# Fitting a minibinder to a Cytophagales response regulatory domain

How should a binder cover a surface where acidic side chains sit beside hydrophobic ones? Burying leucine and isoleucine is generally favorable, but taking water away from nearby carboxylates and amides costs energy unless they find new partners. This site on the target, a response regulatory domain-containing protein from Cytophagales, poses that problem to a 66-residue helical minibinder.

Target sequence: METKHVLMIDDDEDDFLLLQIAFQQHAPWLKLTWFESSDAFLSSRVWLHQPIHLFVFDLLIGENEPHWQADLRQQIGCEAVPMVIHSGSELAGNRDDMLDEGAVDFLVKPSTTDETRQVVERMLLHVA

Starting binder: PRRPPAGTPAGRREEREEREERIALRGEMLVILLRILARVRDPERARSLADLVAKVTARFMELLAQ

Co-folded model of the target and the binder:
Amino acid sequence: METKHVLMIDDDEDDFLLLQIAFQQHAPWLKLTWFESSDAFLSSRVWLHQPIHLFVFDLLIGENEPHWQADLRQQIGCEAVPMVIHSGSELAGNRDDMLDEGAVDFLVKPSTTDETRQVVERMLLHVA
Amino acid sequence: PRRPPAGTPAGRREEREEREERIALRGEMLVILLRILARVRDPERARSLADLVAKVTARFMELLAQ
Repeated sequence: METKHVLMIDDDEDDFLLLQIAFQQHAPWLKLTWFESSDAFLSSRVWLHQPIHLFVFDLLIGENEPHWQADLRQQIGCEAVPMVIHSGSELAGNRDDMLDEGAVDFLVKPSTTDETRQVVERMLLHVA
Repeated sequence: PRRPPAGTPAGRREEREEREERIALRGEMLVILLRILARVRDPERARSLADLVAKVTARFMELLAQ
């Protein structure tokens, strides 16, 4: 069975560490790779050497242009790979905008351990 | 719901409660990670998890020091 690979771009390392623990607990068969920026991801060339089955993108990364997520996927030819947005807040306009741009889900960053399980379960729906 | 303005008594209480929630979540997740590490048998996975414990612990200590 092929290992499924989730790729996260989020400039807050603490968000990555919390998600990595949640994967270890609820989905240890998933590989999670993290980059702190789009530039770090592009420099790695990881998509050329490893399949990616789900993108997890922060909604806002400080210096990035609005809607950078769709532009990045188009730039590297990975538009067929599902993306979920992982945001610190749920502003209705942002959710609708991201879904219109091709996100398959919009997830609010968790505040409790129960919420971390729910986030992983929602991500799993899109990896399979 | 509307967030109270920063610097007011209500705003300071909300900020403190949010910080306490972040501390509590990280502490609970660290306990979960340690329980996973205690049960893992693969030495390479154990080393990887131990490295994660060390990193999470360091970030937790930084949060507590704020």

All structures and outcomes here are computed predictions, not measurements. Each candidate is made from, and compared with, the incumbent, meaning the best design so far. Changes are always in the binder, and target residues are identified as such.

## Candidate 1: K55T

K55, on helix 2, forms a salt bridge with target E13 and rests against target L17. Tighter or looser binding after K55T?

Result: Tighter, in the prediction. Threonine keeps the contact with target L17 and gives up the salt bridge. That ion pair may not repay the cost of desolvating and ordering a long, flexible lysine. K55T is carried forward.

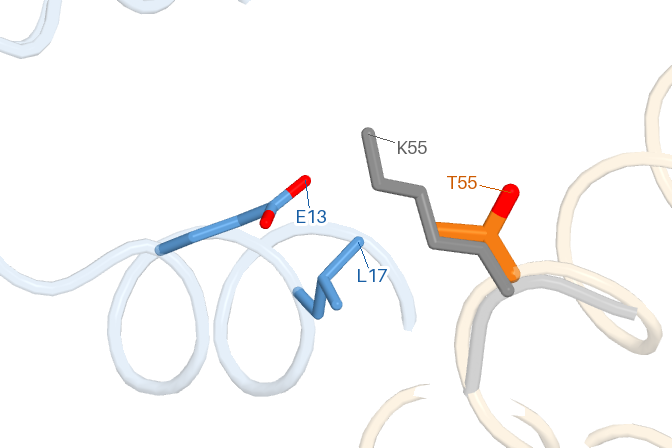
K55T beside target E13 and L17, with the old side chain gray, the new one orange and target residues blue. Each close-up shows one of several predicted models, with close polar atoms joined by dashes; some don't hold up in repeat predictions, and the text doesn't count them.

## Candidate 2: E28D+R35S+R45L+R59H

Binder E28 touches target T113, R35 has no steady partner, R45 hydrogen-bonds to target Q24, and R59 pairs with target E13 and D14. Is this set an upgrade for binding?

Result: No, it is a predicted downgrade. D28 keeps its contact, S35 remains unengaged, and H59 hydrogen-bonds to the same acids. L45 only grazes target Q24, and binder L25 loses target L18. Leucine's inability to replace the hydrogen bonds of R45 is a plausible cause, though it is not isolated.

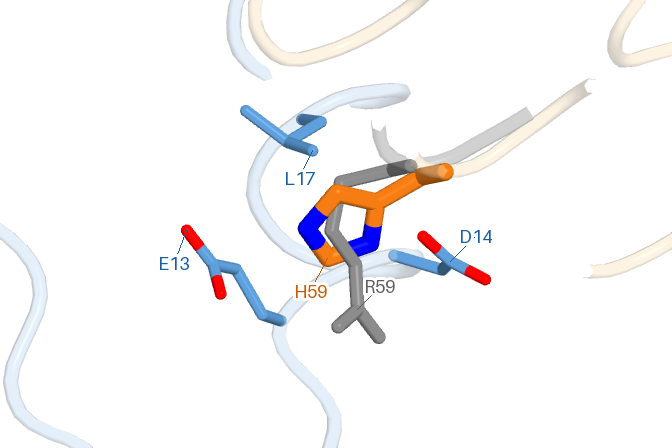
R59H with target E13, D14 and L17.

## Candidate 3: R26H+E28Y+V56Y+R59K

On helix 1, R26 meets target D14 and L18, and E28 meets target T113. On helix 2, V56 lies against target L17 and I21, while R59 pairs with target E13 and D14. Does this variant bind less or more avidly than the incumbent?

Result: Far less avidly, by prediction. No reliable bound arrangement emerges. Tyrosine may be too bulky for the space valine fills, but any of the changes could contribute.

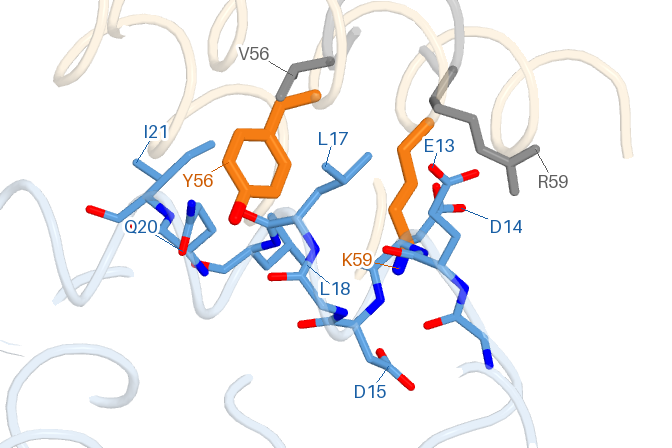
V56Y+R59K overlaid on the earlier design's pose, near target E13, D14, L17 and I21.

## Candidate 4: R59Y

R59 reaches across target L17 to form salt bridges with target E13 and D14. Should R59Y bind worse than the incumbent?

Result: Yes, it is expected to bind far worse. Tyrosine touches target E13 and L17 but makes no polar bond to the acids. Binder L25 also loses target L18, and R26 no longer packs against target D14. The ring probably covers the acidic patch without compensating it.

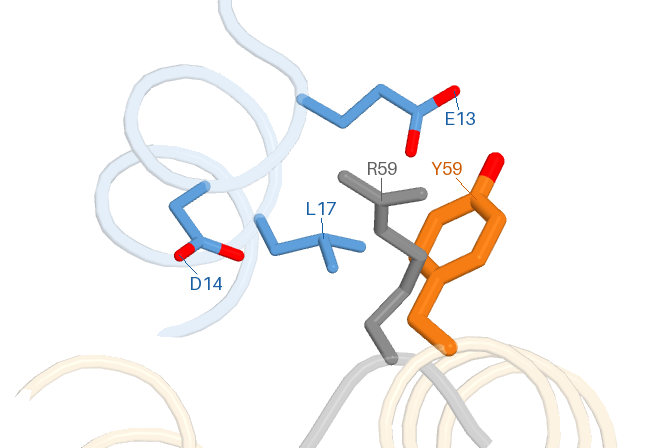
R59Y with target E13, D14 and L17.

## Candidate 5: L25Q

L25, on helix 1, nestles against target L18, S111, T112 and T113. Tighter or looser binding after L25Q?

Result: Looser, as modelled. The glutamine retains only target L18. Binder M29 loses target A22 and T113, and R26 loses its packing against target D14. A flexible amide seems to fill this spot poorly, unsettling its neighbors on the helix.

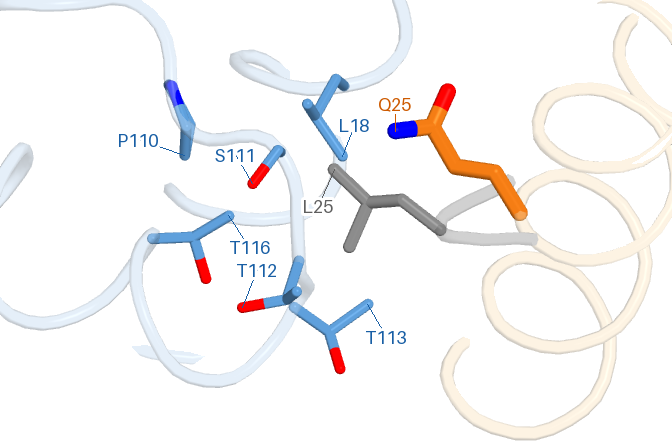
L25Q with target L18, P110 to T113, and T116.

## Candidate 6: E28R+R45K+R59L+L63H

Binder E28 touches target T113, R45 bonds to target Q24, and R59 pairs with target E13 and D14. L63 makes no lasting contact. Is this combination an upgrade over the incumbent?

Result: No, it is a large predicted downgrade, without a dependable pose. Leucine at 59 cannot bond to the acids, and lysine at 45 may not reproduce arginine's hydrogen bonds. Their effects cannot be separated from the other changes.

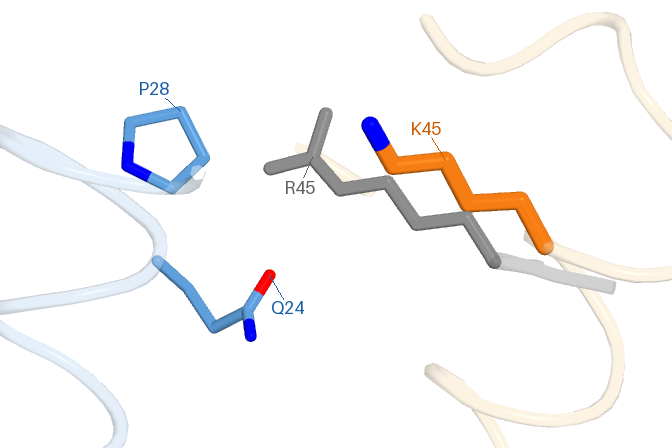
R45K overlaid on the earlier design's pose, with target Q24 and P28.

## Candidate 7: R45Y

R45, on helix 2, hydrogen-bonds to target Q24, including its backbone. Does R45Y bind less or more avidly than the incumbent?

Result: Far less avidly, the prediction says. This change alone leaves the binder's placement uncertain. A rigid phenol presumably cannot match the reach and hydrogen-bond donors of arginine, suggesting that R45 anchors this end of the interface.

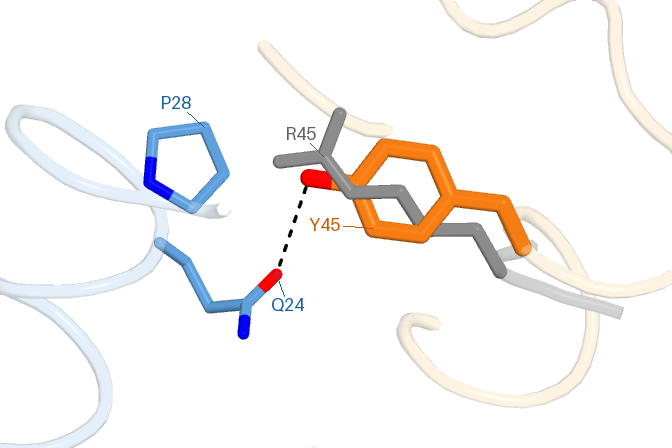
R45Y with target Q24 and P28.

## Candidate 8: L25Y

Binder L25 sits between target L18 and the target's S111 to T113 stretch. Should L25Y bind worse than the incumbent?

Result: No, it is predicted to bind far better. Tyrosine keeps leucine's contacts, extends to target P110 and hydrogen-bonds to target T116. Given the glutamine result, polarity alone seems insufficient. The likely advantage is a broad ring that lies along the loop while positioning a hydroxyl. L25Y joins K55T in the incumbent.

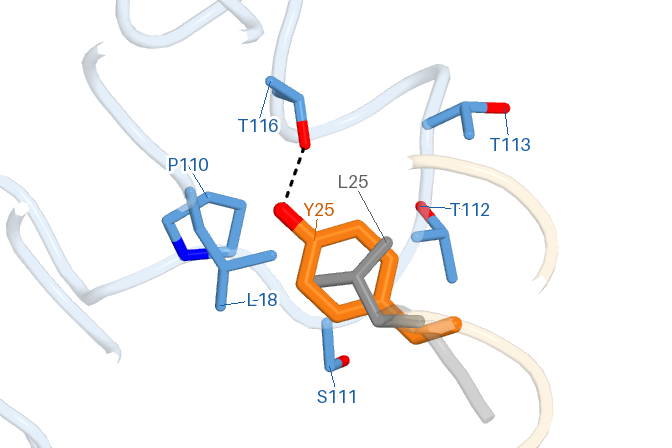
L25Y with target L18, P110 to T113, and T116.

## Candidate 9: R59H

R59 holds target E13 and D14 through salt bridges and leans on target L17. Tighter or looser binding after R59H alone?

Result: Neither, really, in the prediction. Histidine touches the same residues and hydrogen-bonds to the acids. Well-placed polar bonds, which tyrosine fails to make here, can apparently substitute for salt bridges. The incumbent stays.

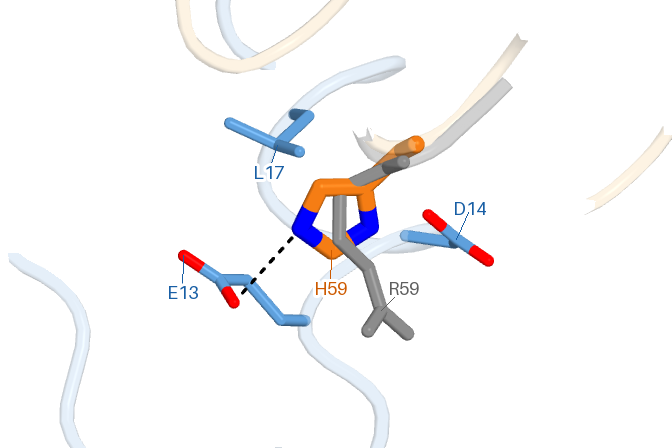
R59H with target E13, D14 and L17.

## Candidate 10: I36L

I36, on helix 1, lies against target Q24 and Q25. Is I36L an upgrade for binding?

Result: No, it is a predicted sideways move. Leucine covers the same glutamines, and binder F60 picks up target L18 without evident benefit. Either aliphatic shape seems adequate, and I36 remains.

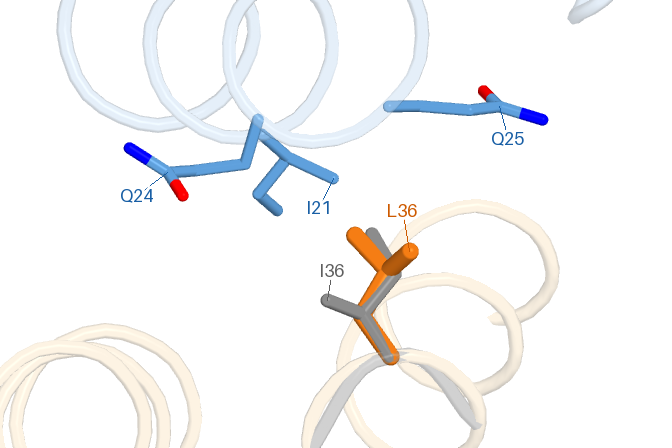
I36L with target I21, Q24 and Q25.

## Candidate 11: L52E

L52, on helix 2, rests on target Q20. Does L52E bind less or more avidly than the incumbent?

Result: Far less avidly, as computed, and no trustworthy complex forms. Although its partner is polar, this position lies near target L17 and I21. Glutamate probably brings a poorly solvated charge into those hydrophobic surroundings, on an already acidic face.

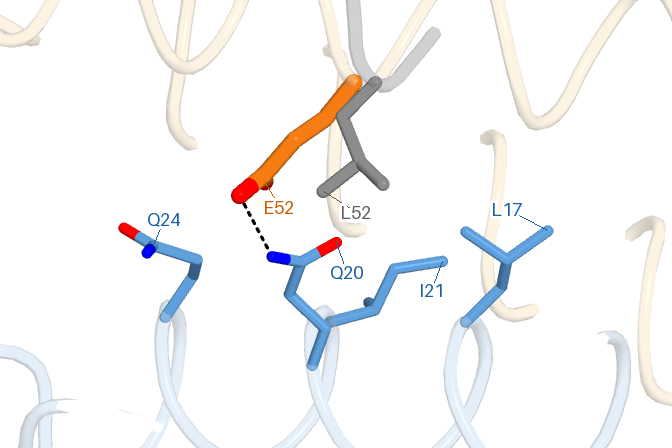
L52E with target L17, Q20, I21 and Q24.

## Candidate 12: M29F+L33R+I36L+V56A

Binder M29 covers target L18, I21, A22 and T116. L33 touches target I21, I36 meets target Q24 and Q25, and V56 meets target L17 and I21. Should this variant bind worse than the incumbent?

Result: Yes, far worse by prediction, with its pose unresolved. I36L is tolerated alone, so suspicion falls elsewhere. A charge at 33 or a rigid ring at 29 could disrupt packing around target I21.

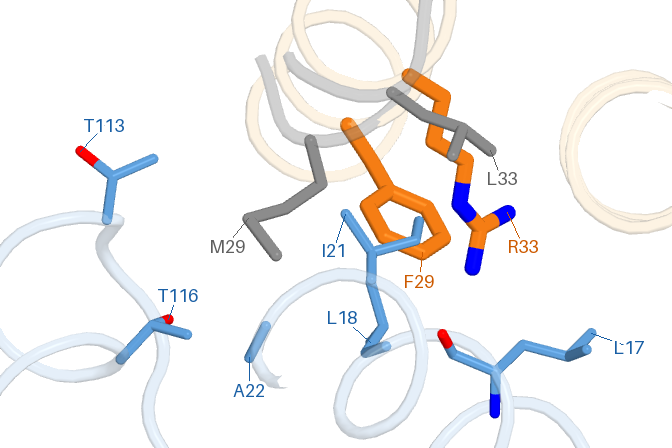
M29F+L33R overlaid on the earlier design's pose, near target L18, I21, A22 and T116.

## Candidate 13: Y25D+I32L+L52F+V56I

Binder Y25 spans target L18 and P110 to T113 and bonds to target T116. I32 touches target Q25 and T113, L52 touches target Q20, and V56 touches target L17 and I21. Tighter or looser binding after these changes?

Result: Much looser, as predicted, with no credible placement. Replacing the tyrosine ring with a short, charged aspartate is a likely cause, given how sensitive position 25 is. Extra bulk on helix 2 may also matter.

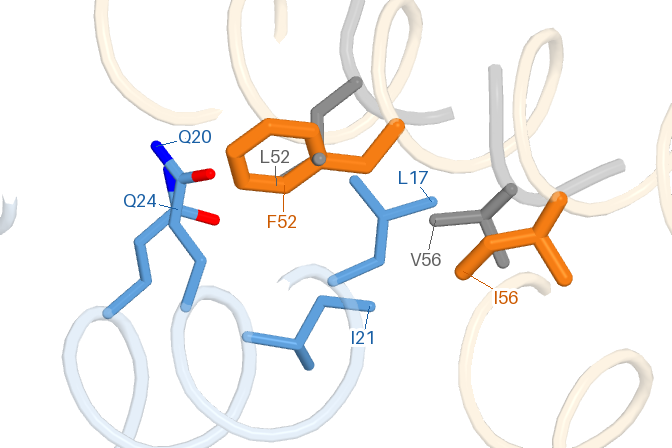
L52F+V56I with target L17, Q20, I21 and Q24.

## Candidate 14: E14L

Binder E14, on helix 1, has no persistent contact with the target. Is E14L an upgrade over the incumbent?

Result: No, predicted binding moves sideways. Leucine finds no partner either, so removing a negative charge this far from the site seems to matter little. The change is not kept.

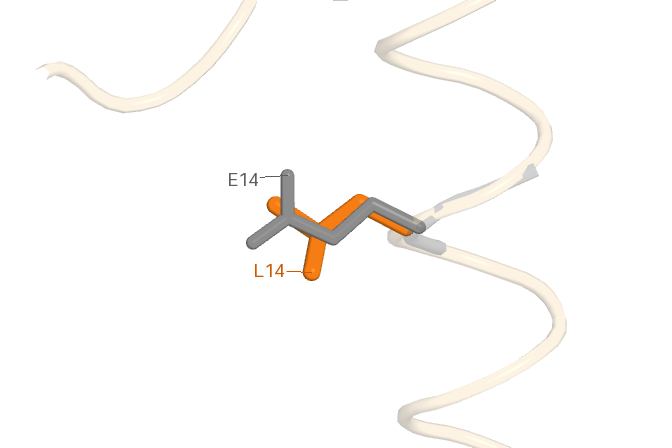
E14L, with no target residue near enough to draw.

## Candidate 15: R26F

R26, on helix 1, forms a salt bridge with target D14 and lies against target L18. Does R26F bind less or more avidly than the incumbent?

Result: About equally avidly, as modelled. Phenylalanine packs against the same residues. Binder R22 gains salt bridges to target D12 and D15, while R59 loses its bridge to target E13. The gains and losses may cancel, and the incumbent stands.

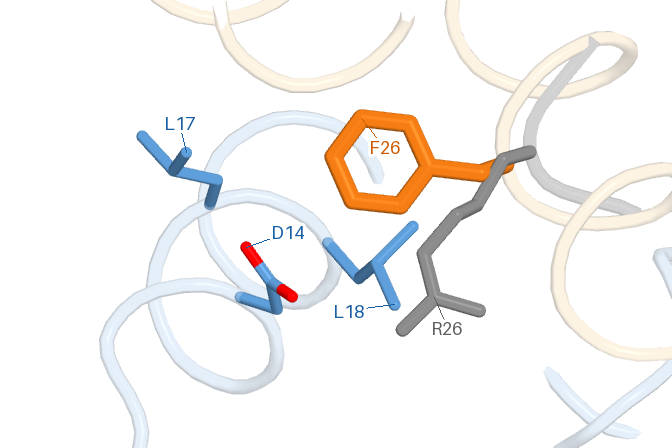
R26F with target D14, L17 and L18.

## Candidate 16: R19H+Y25L+V40A+T55R

Binder R19 and the loop residue V40 lack steady partners. Y25 engages target L18, P110 to T113, and T116, while T55 touches target L17. Should this set bind worse than the incumbent?

Result: Yes, it is expected to bind worse. L25 gives up target P110 and the hydrogen bond to target T116. R55 pairs with target E13 as R59 loses that partner, and H19 and A40 stay unengaged. Undoing L25Y probably explains much of the decline.

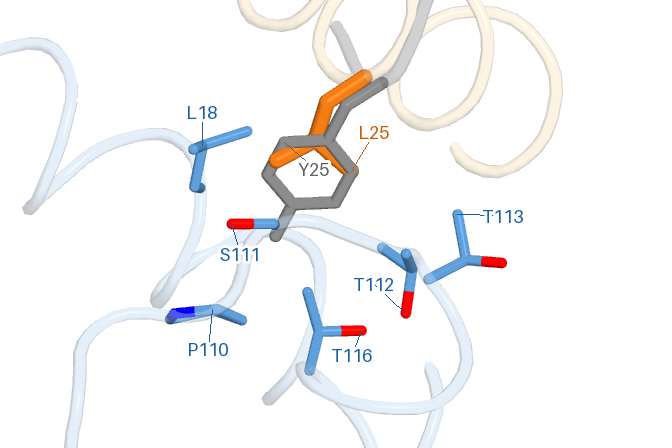
Y25L with target L18, P110 to T113, and T116.

## Candidate 17: E21R+R26F+V56A+R59H

Binder E21 has no regular partner. R26 meets target D14 and L18, V56 meets target L17 and I21, and R59 meets target E13, D14 and L17. Tighter or looser binding after this combination?

Result: Tighter, by prediction, and all four changes are carried forward. F26 lies against target D14 and L18, and binder R22 again pairs with target D12 and D15. H59 hydrogen-bonds to target D14 and touches target E13 and L17. A56 only brushes its former partners, and R21 makes no steady contact.

R26F and R59H are each neutral alone, so the contacts do not readily explain the gain. E21R might improve long-range attraction to the acidic site, or alanine might let the helices settle differently.

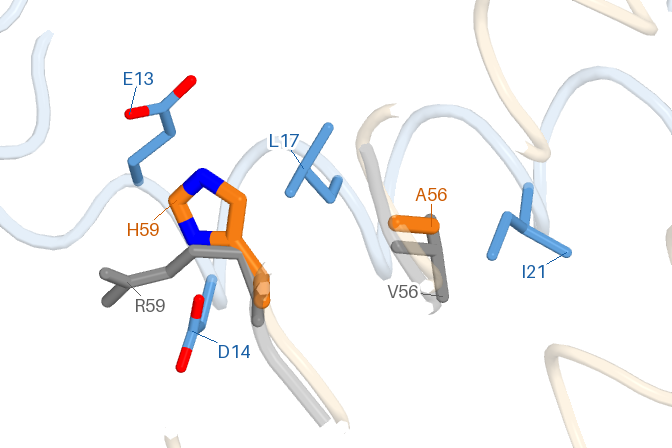
R59H+V56A with target E13, D14, L17 and I21.

## Candidate 18: M29E+I36D+L49A+A56F

Binder M29 covers target L18, I21, A22 and T116. I36 meets target Q24 and Q25, L49 meets target Q24, and A56 skims target L17 and I21. Is this set an upgrade for binding?

Result: No, it is a steep predicted downgrade, and the binder finds no convincing seat. Burying carboxylates in place of hydrophobic side chains is probably costly. Lost packing at 49 and crowding at 56 could add to that cost.

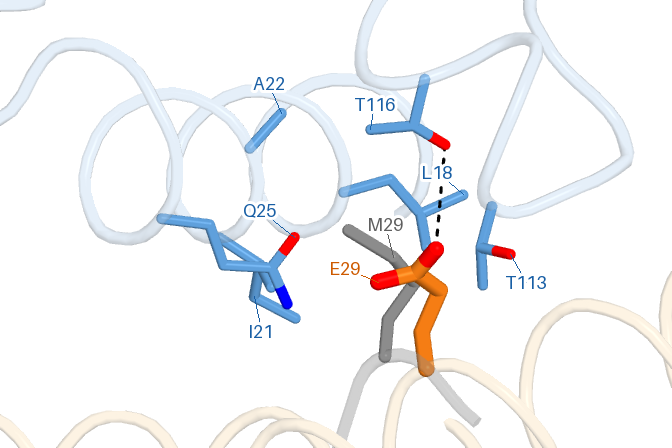
M29E with target L18, I21, A22, Q25, T113 and T116.

## Candidate 19: M61R

M61, on helix 2, makes no sustained contact with the target. Does M61R bind less or more avidly than the incumbent?

Result: About equally avidly, in the prediction. Arginine also stays out of the interface, suggesting that added positive charge is not enough by itself here. M61 remains.

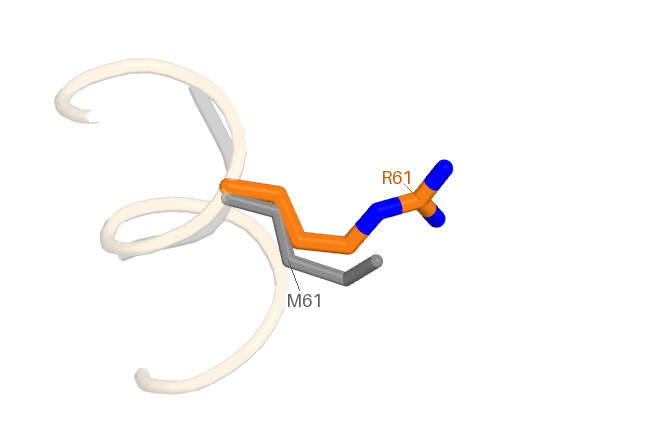
M61R, with no target residue near enough to draw.

## The final design

Candidate 17 is the best design overall. It carries E21R+L25Y+R26F+K55T+V56A+R59H, has a confidently modelled interface, and is predicted to bind far better than the starting binder.

Final sequence: PRRPPAGTPAGRREEREERERRIAYFGEMLVILLRILARVRDPERARSLADLVATATAHFMELLAQ

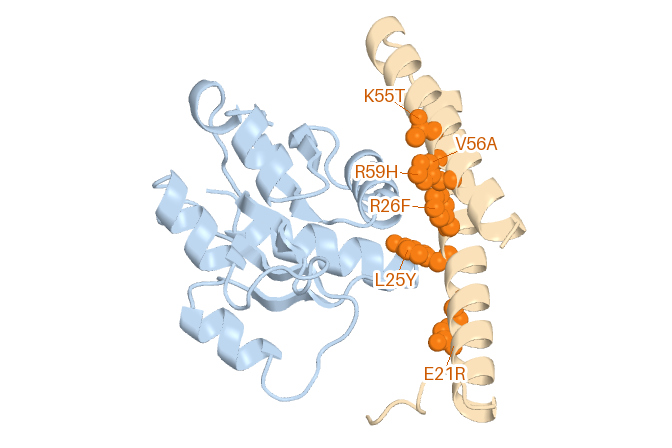
The final complex, with the target pale blue, the binder pale orange and side chains that differ from the start as orange spheres.

## What this target wants from a binder

The predictions favor a hydrophobic center with well-placed hydrogen bonds around it. The clearest gain comes from tyrosine at binder position 25, lying along the target's P110 to T112 loop and bonding to target T116. Binder M29 and L33 cover the area around target I21, while I32, I36, L49 and L52 lay aliphatic side chains against target Q20, Q24 and Q25. Most of these change only in groups, so their individual importance is less certain.

At the edges, the predictions favor arginine at 45 for target Q24, and histidine or arginine at 59 for the acidic patch. Salt bridges are not always needed. Threonine outperforms lysine at 55, and phenylalanine matches arginine at 26, with binder R22 then reaching target D12 and D15. Position 56 accommodates valine or, in the final combination, alanine.

The predictions argue against glutamine at 25, glutamate at 52 and tyrosine at 45 or 59. More tentatively, they discourage charges at 25, 29, 33 and 36 and aromatic bulk at 56. Single changes away from the interface, at 14 and 61, offer no predicted benefit.